# Reading a nanobody interface on a HicB-like antitoxin

The surface this nanobody covers combines a patch of strands, the loops around them and nearby helices bearing acidic side chains. It belongs to a HicB-like antitoxin domain-containing protein from Alphaproteobacteria. All structures and binding changes here are a model's predictions, not observations.

Target sequence: MAYYTAILHRGGDDSIGVSFPDLPGCIAQGDSVDAALVSAEDAATFHVEGLIEAGEAVPVARSLDALRADPEFFDDFAGNIAVVLVPLTIPSRSVRVNLTFDENLLAAIDRAAERTGASRSGFLADAARAKLTAA

Starting nanobody: DVQLVESGGGLVQAGGSLGLSCAASGTDISKNFMGWYRQAPGKQREMVATSYRDRPPLYADSAKGRFTISRDNAKNTVYLQMNSLKPEDTAVYYCNYIVILGGGRYENYWGQGTQVTVSS

Predicted complex (target, then binder):
């Protein structure tokens, strides 16, 4: 889960516009702040999915301090209505791999996965995530 | 004075195709956000497709694989080619132009809309 900075702007018709400094070209709008933020989550989701489908990198969500220091966005941060963080689950796809295991270890893995209702792949992915986060 | 003039709407049978265009004046569309939205009776206006500079176009799920947004910057015009049309595509289609001004402001311009009706 990544948190992308969203900046809220007021239009001359009192509509609310939302831009994302780290998702250039991603923009949303609504008749109220609430409606605009709902639209913003949808727009950011469509934007990130489109980047992935096009084979492009998803930009890293920079910190608010980094964005405020970026001259490109000085005007965006001056006088805005609000700055919010929009949570986004970055889509990924499964990749098929072939692995070799000791047969007794694999049987133990399969028994453990079955006890928790997980697949073999799910169990191994969880174990790998746990190992990657261990110091 | 920004003006957006849509054209190309009409009645078409399911499975057919229709091309929409939106001619802009009073601004240069090459550097700003252009999009197509639609509003069916009793529903809220929804995004269909967007174009921003030279970035890949973005599409709503309902439009992917069937609709293509493009722009001709020399003619200051954005297009929406709609193929494999379905009755659920029936709506008023709006061209949209957005520029972020900074200082808490943005500009948001809409065309008058063009009716697209898809009969079964």
């Amino acid at each position: 889960m990544a948190y992308y900075t969203a900046i809220l702007h007021r239009g001359g018709d009192d509509s609310i516009g939302v831009s994302f400094p780290d998702l250039p070209g991603c923009i949303a709008q609504g008749d109220s702040v609430d409606a605009a933020l709902v639209s913003a989550e949808d727009a950011a989701t469509f934007h990130v999915e489109g980047l992935i489908e096009a084979g492009e990198a998803v930009p890293v969500a920079r910190s608010l301090d980094a964005l405020r220091a970026d001259p490109e966005f000085f005007d965006d941060f001056a006088g805005n209505i609000a700055v919010v963080l929009v949570p986004l689950t970055i889509p990924s796809r499964s990749v098929r791999v072939n692995l070799t295991f000791d047969e007794n270890l694999l049987a133990a893995i399969d028994r453990a996965a079955e006890r928790t209702g997980a697949s073999r792949s799910g169990f191994l992915a969880d174990a790998a995530r746990a190992k990657l986060t261990a110091a | 004075d920004v003006q957006l003039v849509e054209s190309g709407g009409g009645l078409v049978q399911a499975g057919g195709s229709l091309g929409l265009s939106c001619a802009a004046s009073g601004t240069d569309i090459s550097k700003n956000f252009m999009g197509w939205y639609r509003q069916a009776p009793g529903k809220q206006r929804e995004m269909v497709a967007t174009s921003y500079r030279d970035r890949p176009p973005l599409y709503a799920d309902s439009a992917k694989g069937r609709f293509t947004i493009s722009r001709d910057n020399a003619k200051n015009t954005v297009y929406l080619q709609m193929n494999s049309l379905k009755p659920e595509d029936t709506a008023v289609y709006y061209c949209n132009y957005i520029v972020i001004l900074g200082g808490g402001r943005y500009e948001n311009y809409w065309g008058q809309g063009t009716q697209v009706t898809v009969s079964s």

Numbering is sequential along each chain, not by an antibody scheme. Substitutions are always in the binder, and each round modifies the parent, the best design so far.

## Round 1: G103->S + R105->I

In CDR3, G103 makes backbone hydrogen bonds with target D75 and A78, while R105 grazes target H9, R10 and G12. Predicted recognition of the target is poorer than in the parent, which stays. The variant has no reliable pose, so neither substitution can be singled out.

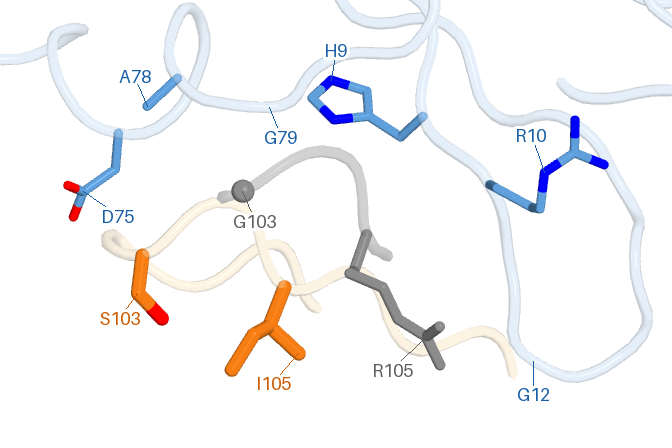
G103->S + R105->I, overlaid on the parent's pose near target R10, D75 and A78, with old side chains gray, new ones orange and target residues blue. The close-ups each come from a single predicted structure, whose polar contacts are dashed; some don't hold up in repeat predictions, and the text doesn't count them.

## Round 2: P56->F

P56, in CDR2, rests against target E56. Set against the parent, the variant is about equal in predicted binding and is not kept. The ring also reaches target G50 and L51, but binder I100 loses target I27, perhaps offsetting the gain.

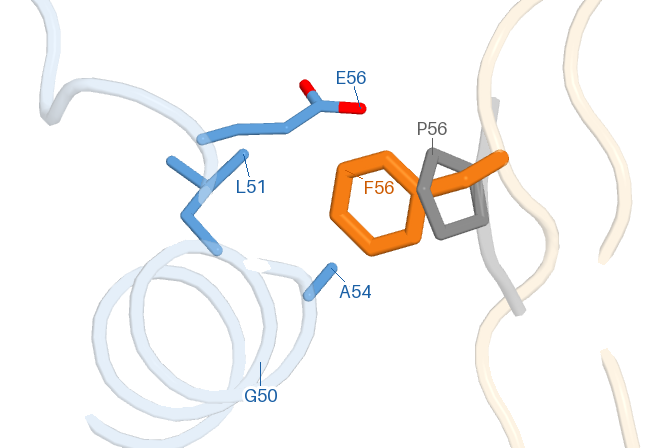
P56->F beside target G50, L51 and E56.

## Round 3: I100->G + G103->N

I100, in CDR3, lies against target H9, S19 and I27; G103 bonds to the target's backbone. The predicted verdict is a greatly impaired binder, and the parent stays. No dependable pose emerges. Removing the isoleucine side chain could leave a gap, though N103 may contribute.

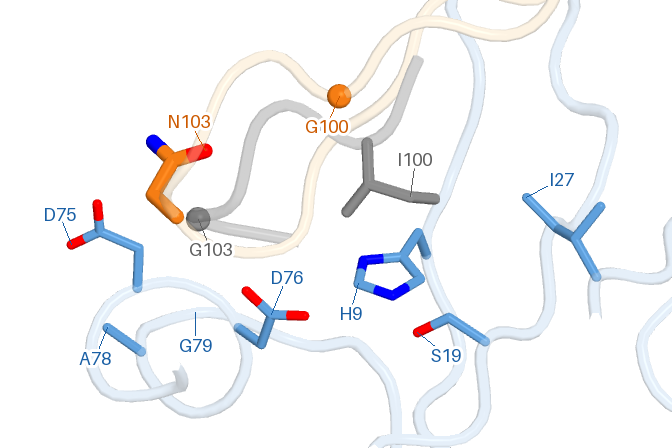
I100->G + G103->N, overlaid on the parent's pose near target H9, S19, I27 and D75.

## Round 4: I100->A + Y106->F

I100 covers target H9, S19 and I27. Y106 lies along target H9 to G11 and S15 to G17, hydrogen-bonding to S15, Q29 and the R10 backbone. Predicted recognition is far poorer, so both substitutions are dropped. The pose is uncertain; lost bulk at 100 and a lost hydroxyl at 106 are both plausible costs.

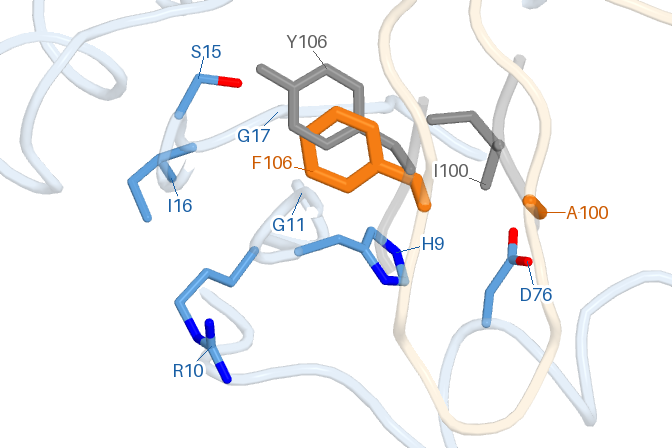
I100->A + Y106->F near target H9, R10 and S15.

## Round 5: I98->R + G104->L

I98 touches target I27, and G104 makes backbone hydrogen bonds with target R10 and G79. Modelled binding is far inferior to the parent's, and the pair is discarded. With no trustworthy pose, we can only suspect that a charge suits I27 badly or that leucine crowds the backbone pairing.

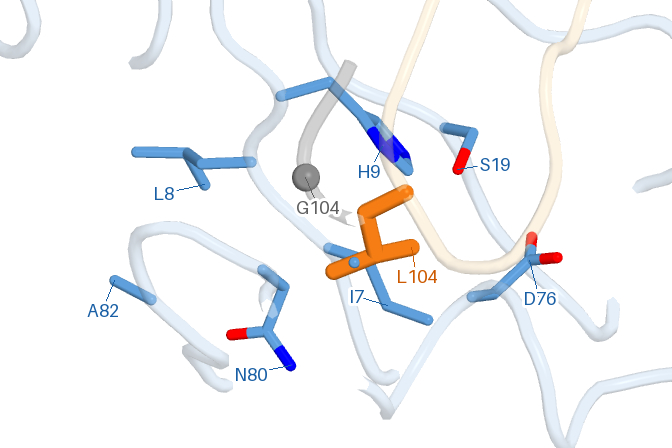
G104->L, overlaid on the parent's pose near target H9, D76 and N80.

## Round 6: L58->D + N96->L

L58, in CDR2, leans on target H47; N96, in CDR3, hydrogen-bonds to target Q29. The predicted verdict is a greatly improved binder, which becomes the parent.

D58 keeps the H47 contact and adds a hydrogen bond, as suits a carboxylate beside histidine. L96 only brushes Q29. Elsewhere, binder K64 gains a salt bridge to target E49, and binder A60 and I98 reach target F46 and Q29, respectively. Binder N108 loses its Q29 bond and I100 its I27 contact. D58 looks the likelier source of the gain, but this round cannot separate the two.

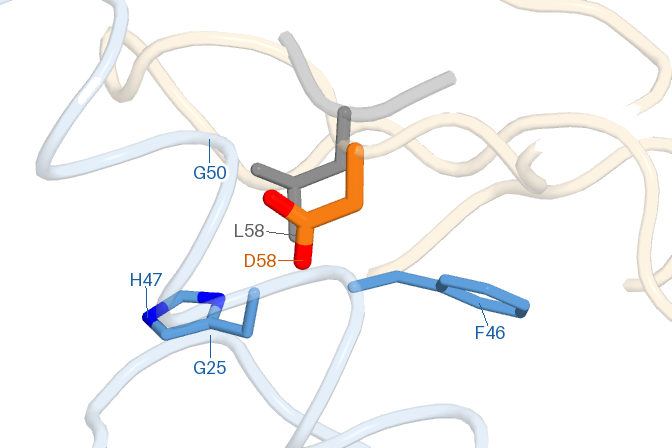
L58->D beside target F46 and H47.

## Round 7: Y52->Q + G102->K

Y52, in CDR2, covers target G25, and G102 just reaches target D75. Predicted recognition is far poorer than in the parent, which stands. No credible pose results. Glutamine may cover the glycine less well than a flat ring, or lysine may disturb CDR3.

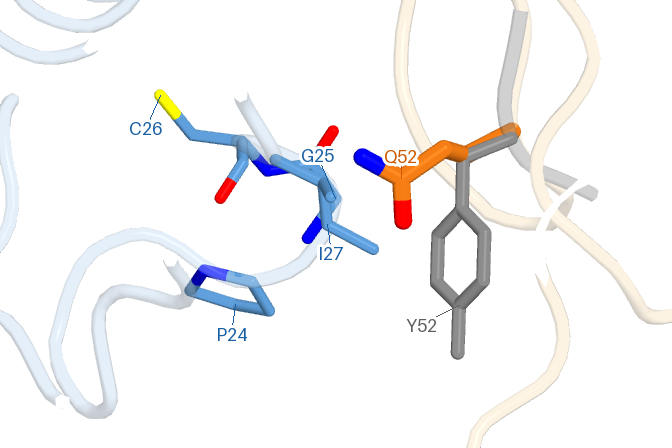
Y52->Q, overlaid on the parent's pose near target P24, G25 and I27.

## Round 8: G103->R + Y106->D

G103 bonds to the backbone of target D75, while Y106 spans the target's strands around R10 and S15. Computed binding is far inferior, and neither substitution is kept. The pose is unresolved. Aspartate probably cannot replace the ring's broad contact, although R103 may also matter.

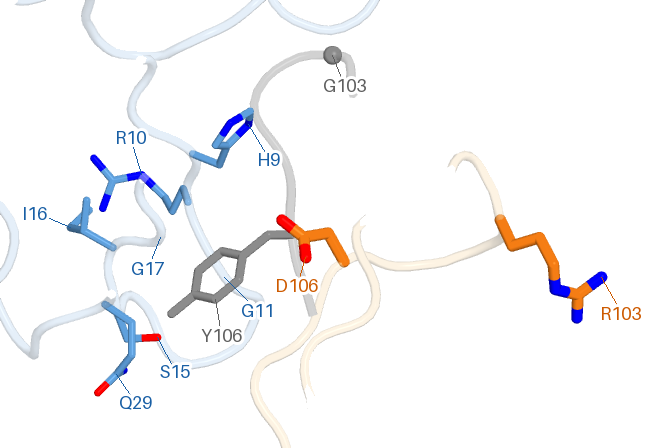
G103->R + Y106->D, overlaid on the parent's pose near target R10, S15 and Q29.

## Round 9: Y52->L + Y106->R

These tyrosines cover target G25 and the target's strand patch, respectively. The predicted verdict is a severely impaired binder, leaving the parent in place. The model finds no firm pose. Both rings may matter, but their loss together obscures which matters more.

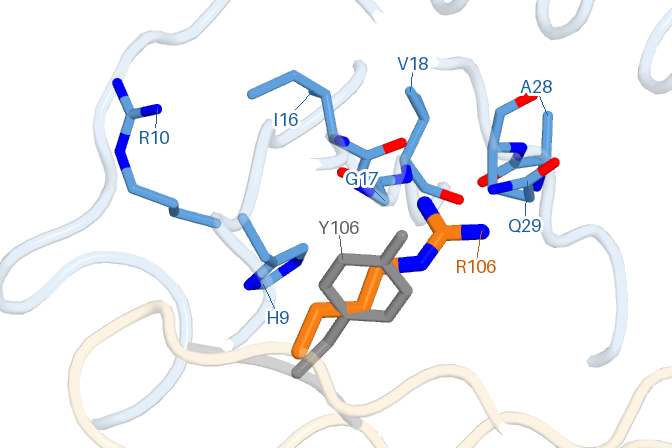
Y106->R, overlaid on the parent's pose near target H9, R10 and Q29.

## Round 10: F33->V + R105->K

F33, in CDR1, sits against target I27; R105 skims target H9, R10 and G12. Predicted recognition is far poorer, and the parent stays. The pose is unreliable. Since lysine preserves the charge at a marginal contact, the smaller side chain at 33 is the likelier cause.

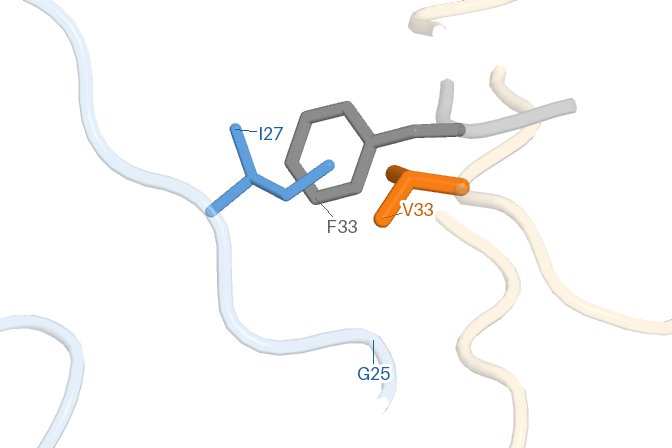
F33->V beside target G25 and I27.

## Round 11: G103->Y

G103 touches target D75 through a backbone hydrogen bond. Set against the parent, the variant is superior in predicted binding and replaces it.

Y103 keeps that bond, adds another hydrogen bond to D75 and a backbone bond to target A78, and lies against both residues. This single substitution shows that glycine is dispensable here. Tyrosine seems to supply useful surface while preserving the backbone pairing. The earlier serine, asparagine and arginine each came with a second substitution, so their own effects are unknown.

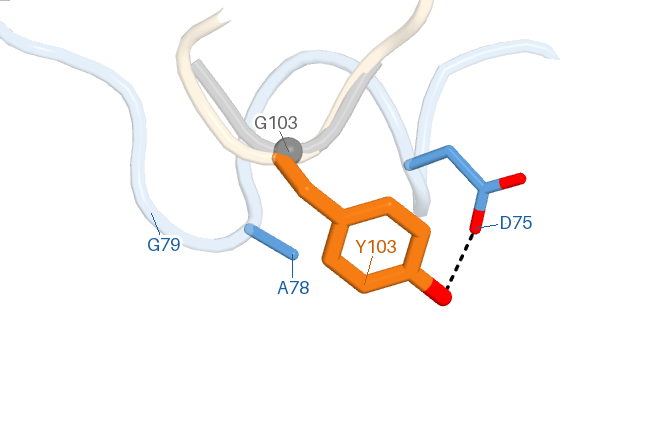
G103->Y beside target D75, A78 and G79.

## Round 12: D58->L

D58 touches and hydrogen-bonds to target H47. The predicted verdict is an impaired binder, so aspartate stays. Leucine still contacts H47 but cannot make the bond. This reversal isolates position 58 and suggests that the polar interaction contributed to the gain in round 6.

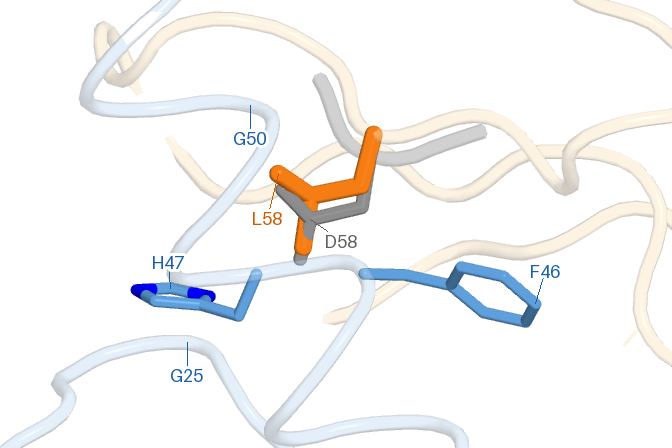
D58->L beside target F46 and H47.

## Round 13: F33->W + L96->N

F33 contacts target I27, and L96 hardly reaches target Q29. Predicted recognition is improved, and this variant becomes the parent.

W33 keeps I27, covers target G25 and hydrogen-bonds to its backbone, something phenylalanine's ring cannot do. Binder N96, Y37 and N108 all gain hydrogen bonds to Q29. Binder I98 and Y106 lose contact with Q29, and N108 gives up a bond to target D13. The larger ring, the polar network or both could explain the gain.

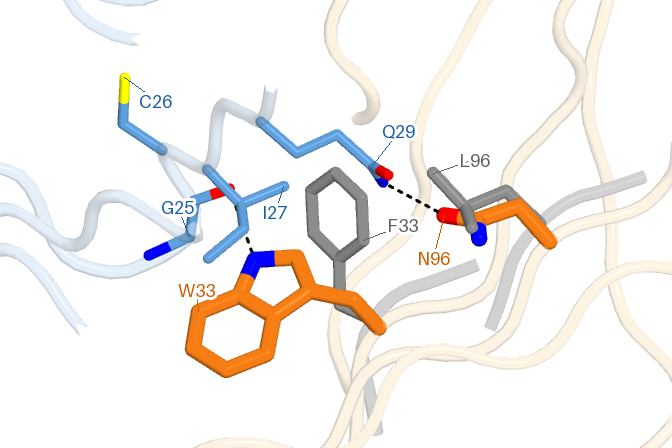
F33->W + L96->N beside target G25, I27 and Q29.

## Round 14: I100->H + G104->Q

I100 rests on target H9, S19 and I27, and G104 pairs with the backbone of target R10. Modelled binding is far inferior, and the parent is retained. No convincing pose appears. Histidine may fit the isoleucine's site poorly, or glutamine may obstruct the pairing.

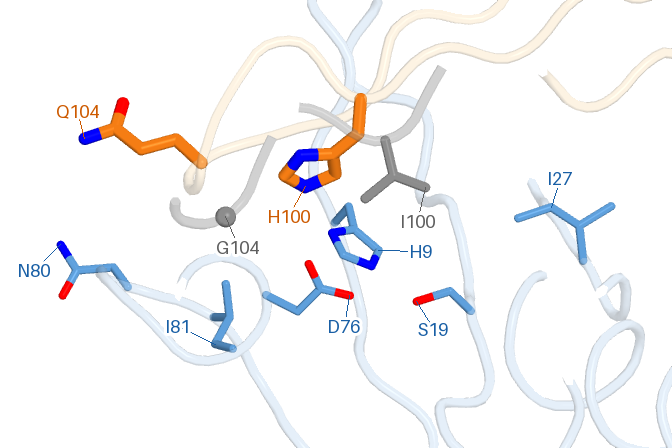
I100->H + G104->Q, overlaid on the parent's pose near target H9, S19 and I27.

## Round 15: W33->Q + Y103->G

W33 engages target G25 and I27, while Y103 engages target D75 and A78. The predicted verdict is a greatly impaired binder, so both aromatics stay. The pose is uncertain. Round 11 suggests that losing Y103 costs something, and losing the ring at 33 probably adds to it.

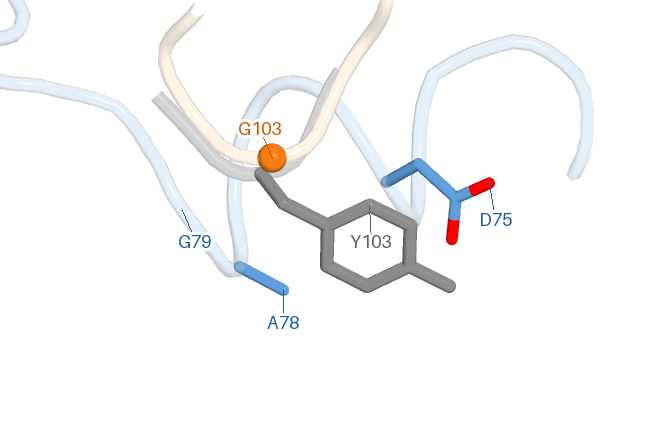
Y103->G beside target D75, A78 and G79.

## Round 16: Y59->F + G104->R

Y59, in CDR2, grazes target F46, and G104 bonds to the backbone of target R10. Predicted recognition is far poorer, and the parent stays.

F59 still grazes F46. R104 touches target G79 but loses the R10 bond, while binder Y103 loses its bonds to target D75 and binder I100 loses target S19. A side chain at 104 probably displaces the loop, which would also fit the leucine and glutamine results.

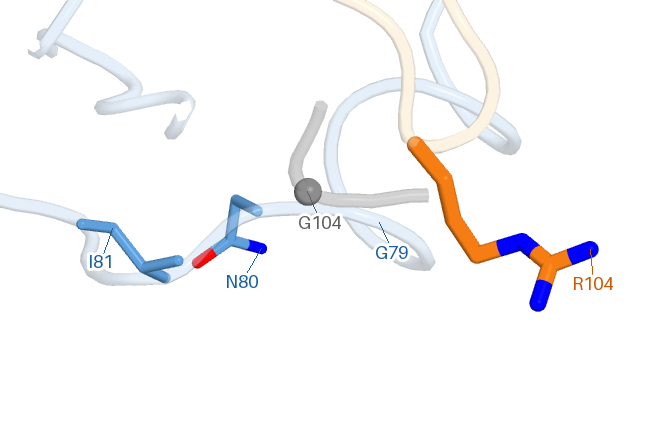
G104->R beside target G79, N80 and I81.

## What this target wants

The best design comes from round 13 and carries F33->W + L58->D + G103->Y. Its modelled interface is confident, and its predicted binding is far better than at the start.

Final nanobody: DVQLVESGGGLVQAGGSLGLSCAASGTDISKNWMGWYRQAPGKQREMVATSYRDRPPDYADSAKGRFTISRDNAKNTVYLQMNSLKPEDTAVYYCNYIVILGYGRYENYWGQGTQVTVSS

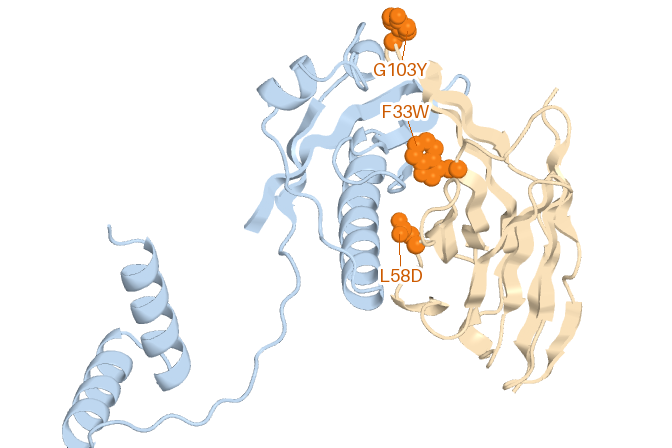
The whole final complex, with the target pale blue, the binder pale orange and side chains that differ from the start as orange spheres.

The predictions favor aspartate at binder position 58, bonding to target H47, and tyrosine at 103, against target D75 and A78. Single substitutions support both. They also favor tryptophan at 33, over target G25 and I27, together with asparagine at 96, facing target Q29.

Paired substitutions suggest, less firmly, keeping hydrophobic I98 and I100 by target I27, Y52 over target G25, Y106 along the strands, and glycine at 104 for backbone pairing with target R10. Binder K64 complements target E49 and E53, though it is never varied.

The predictions argue against shrinking the aromatic contacts, putting small or polar residues in place of the isoleucines, and adding a side chain at 104. Extra contact alone, as with phenylalanine at 56, need not improve predicted binding.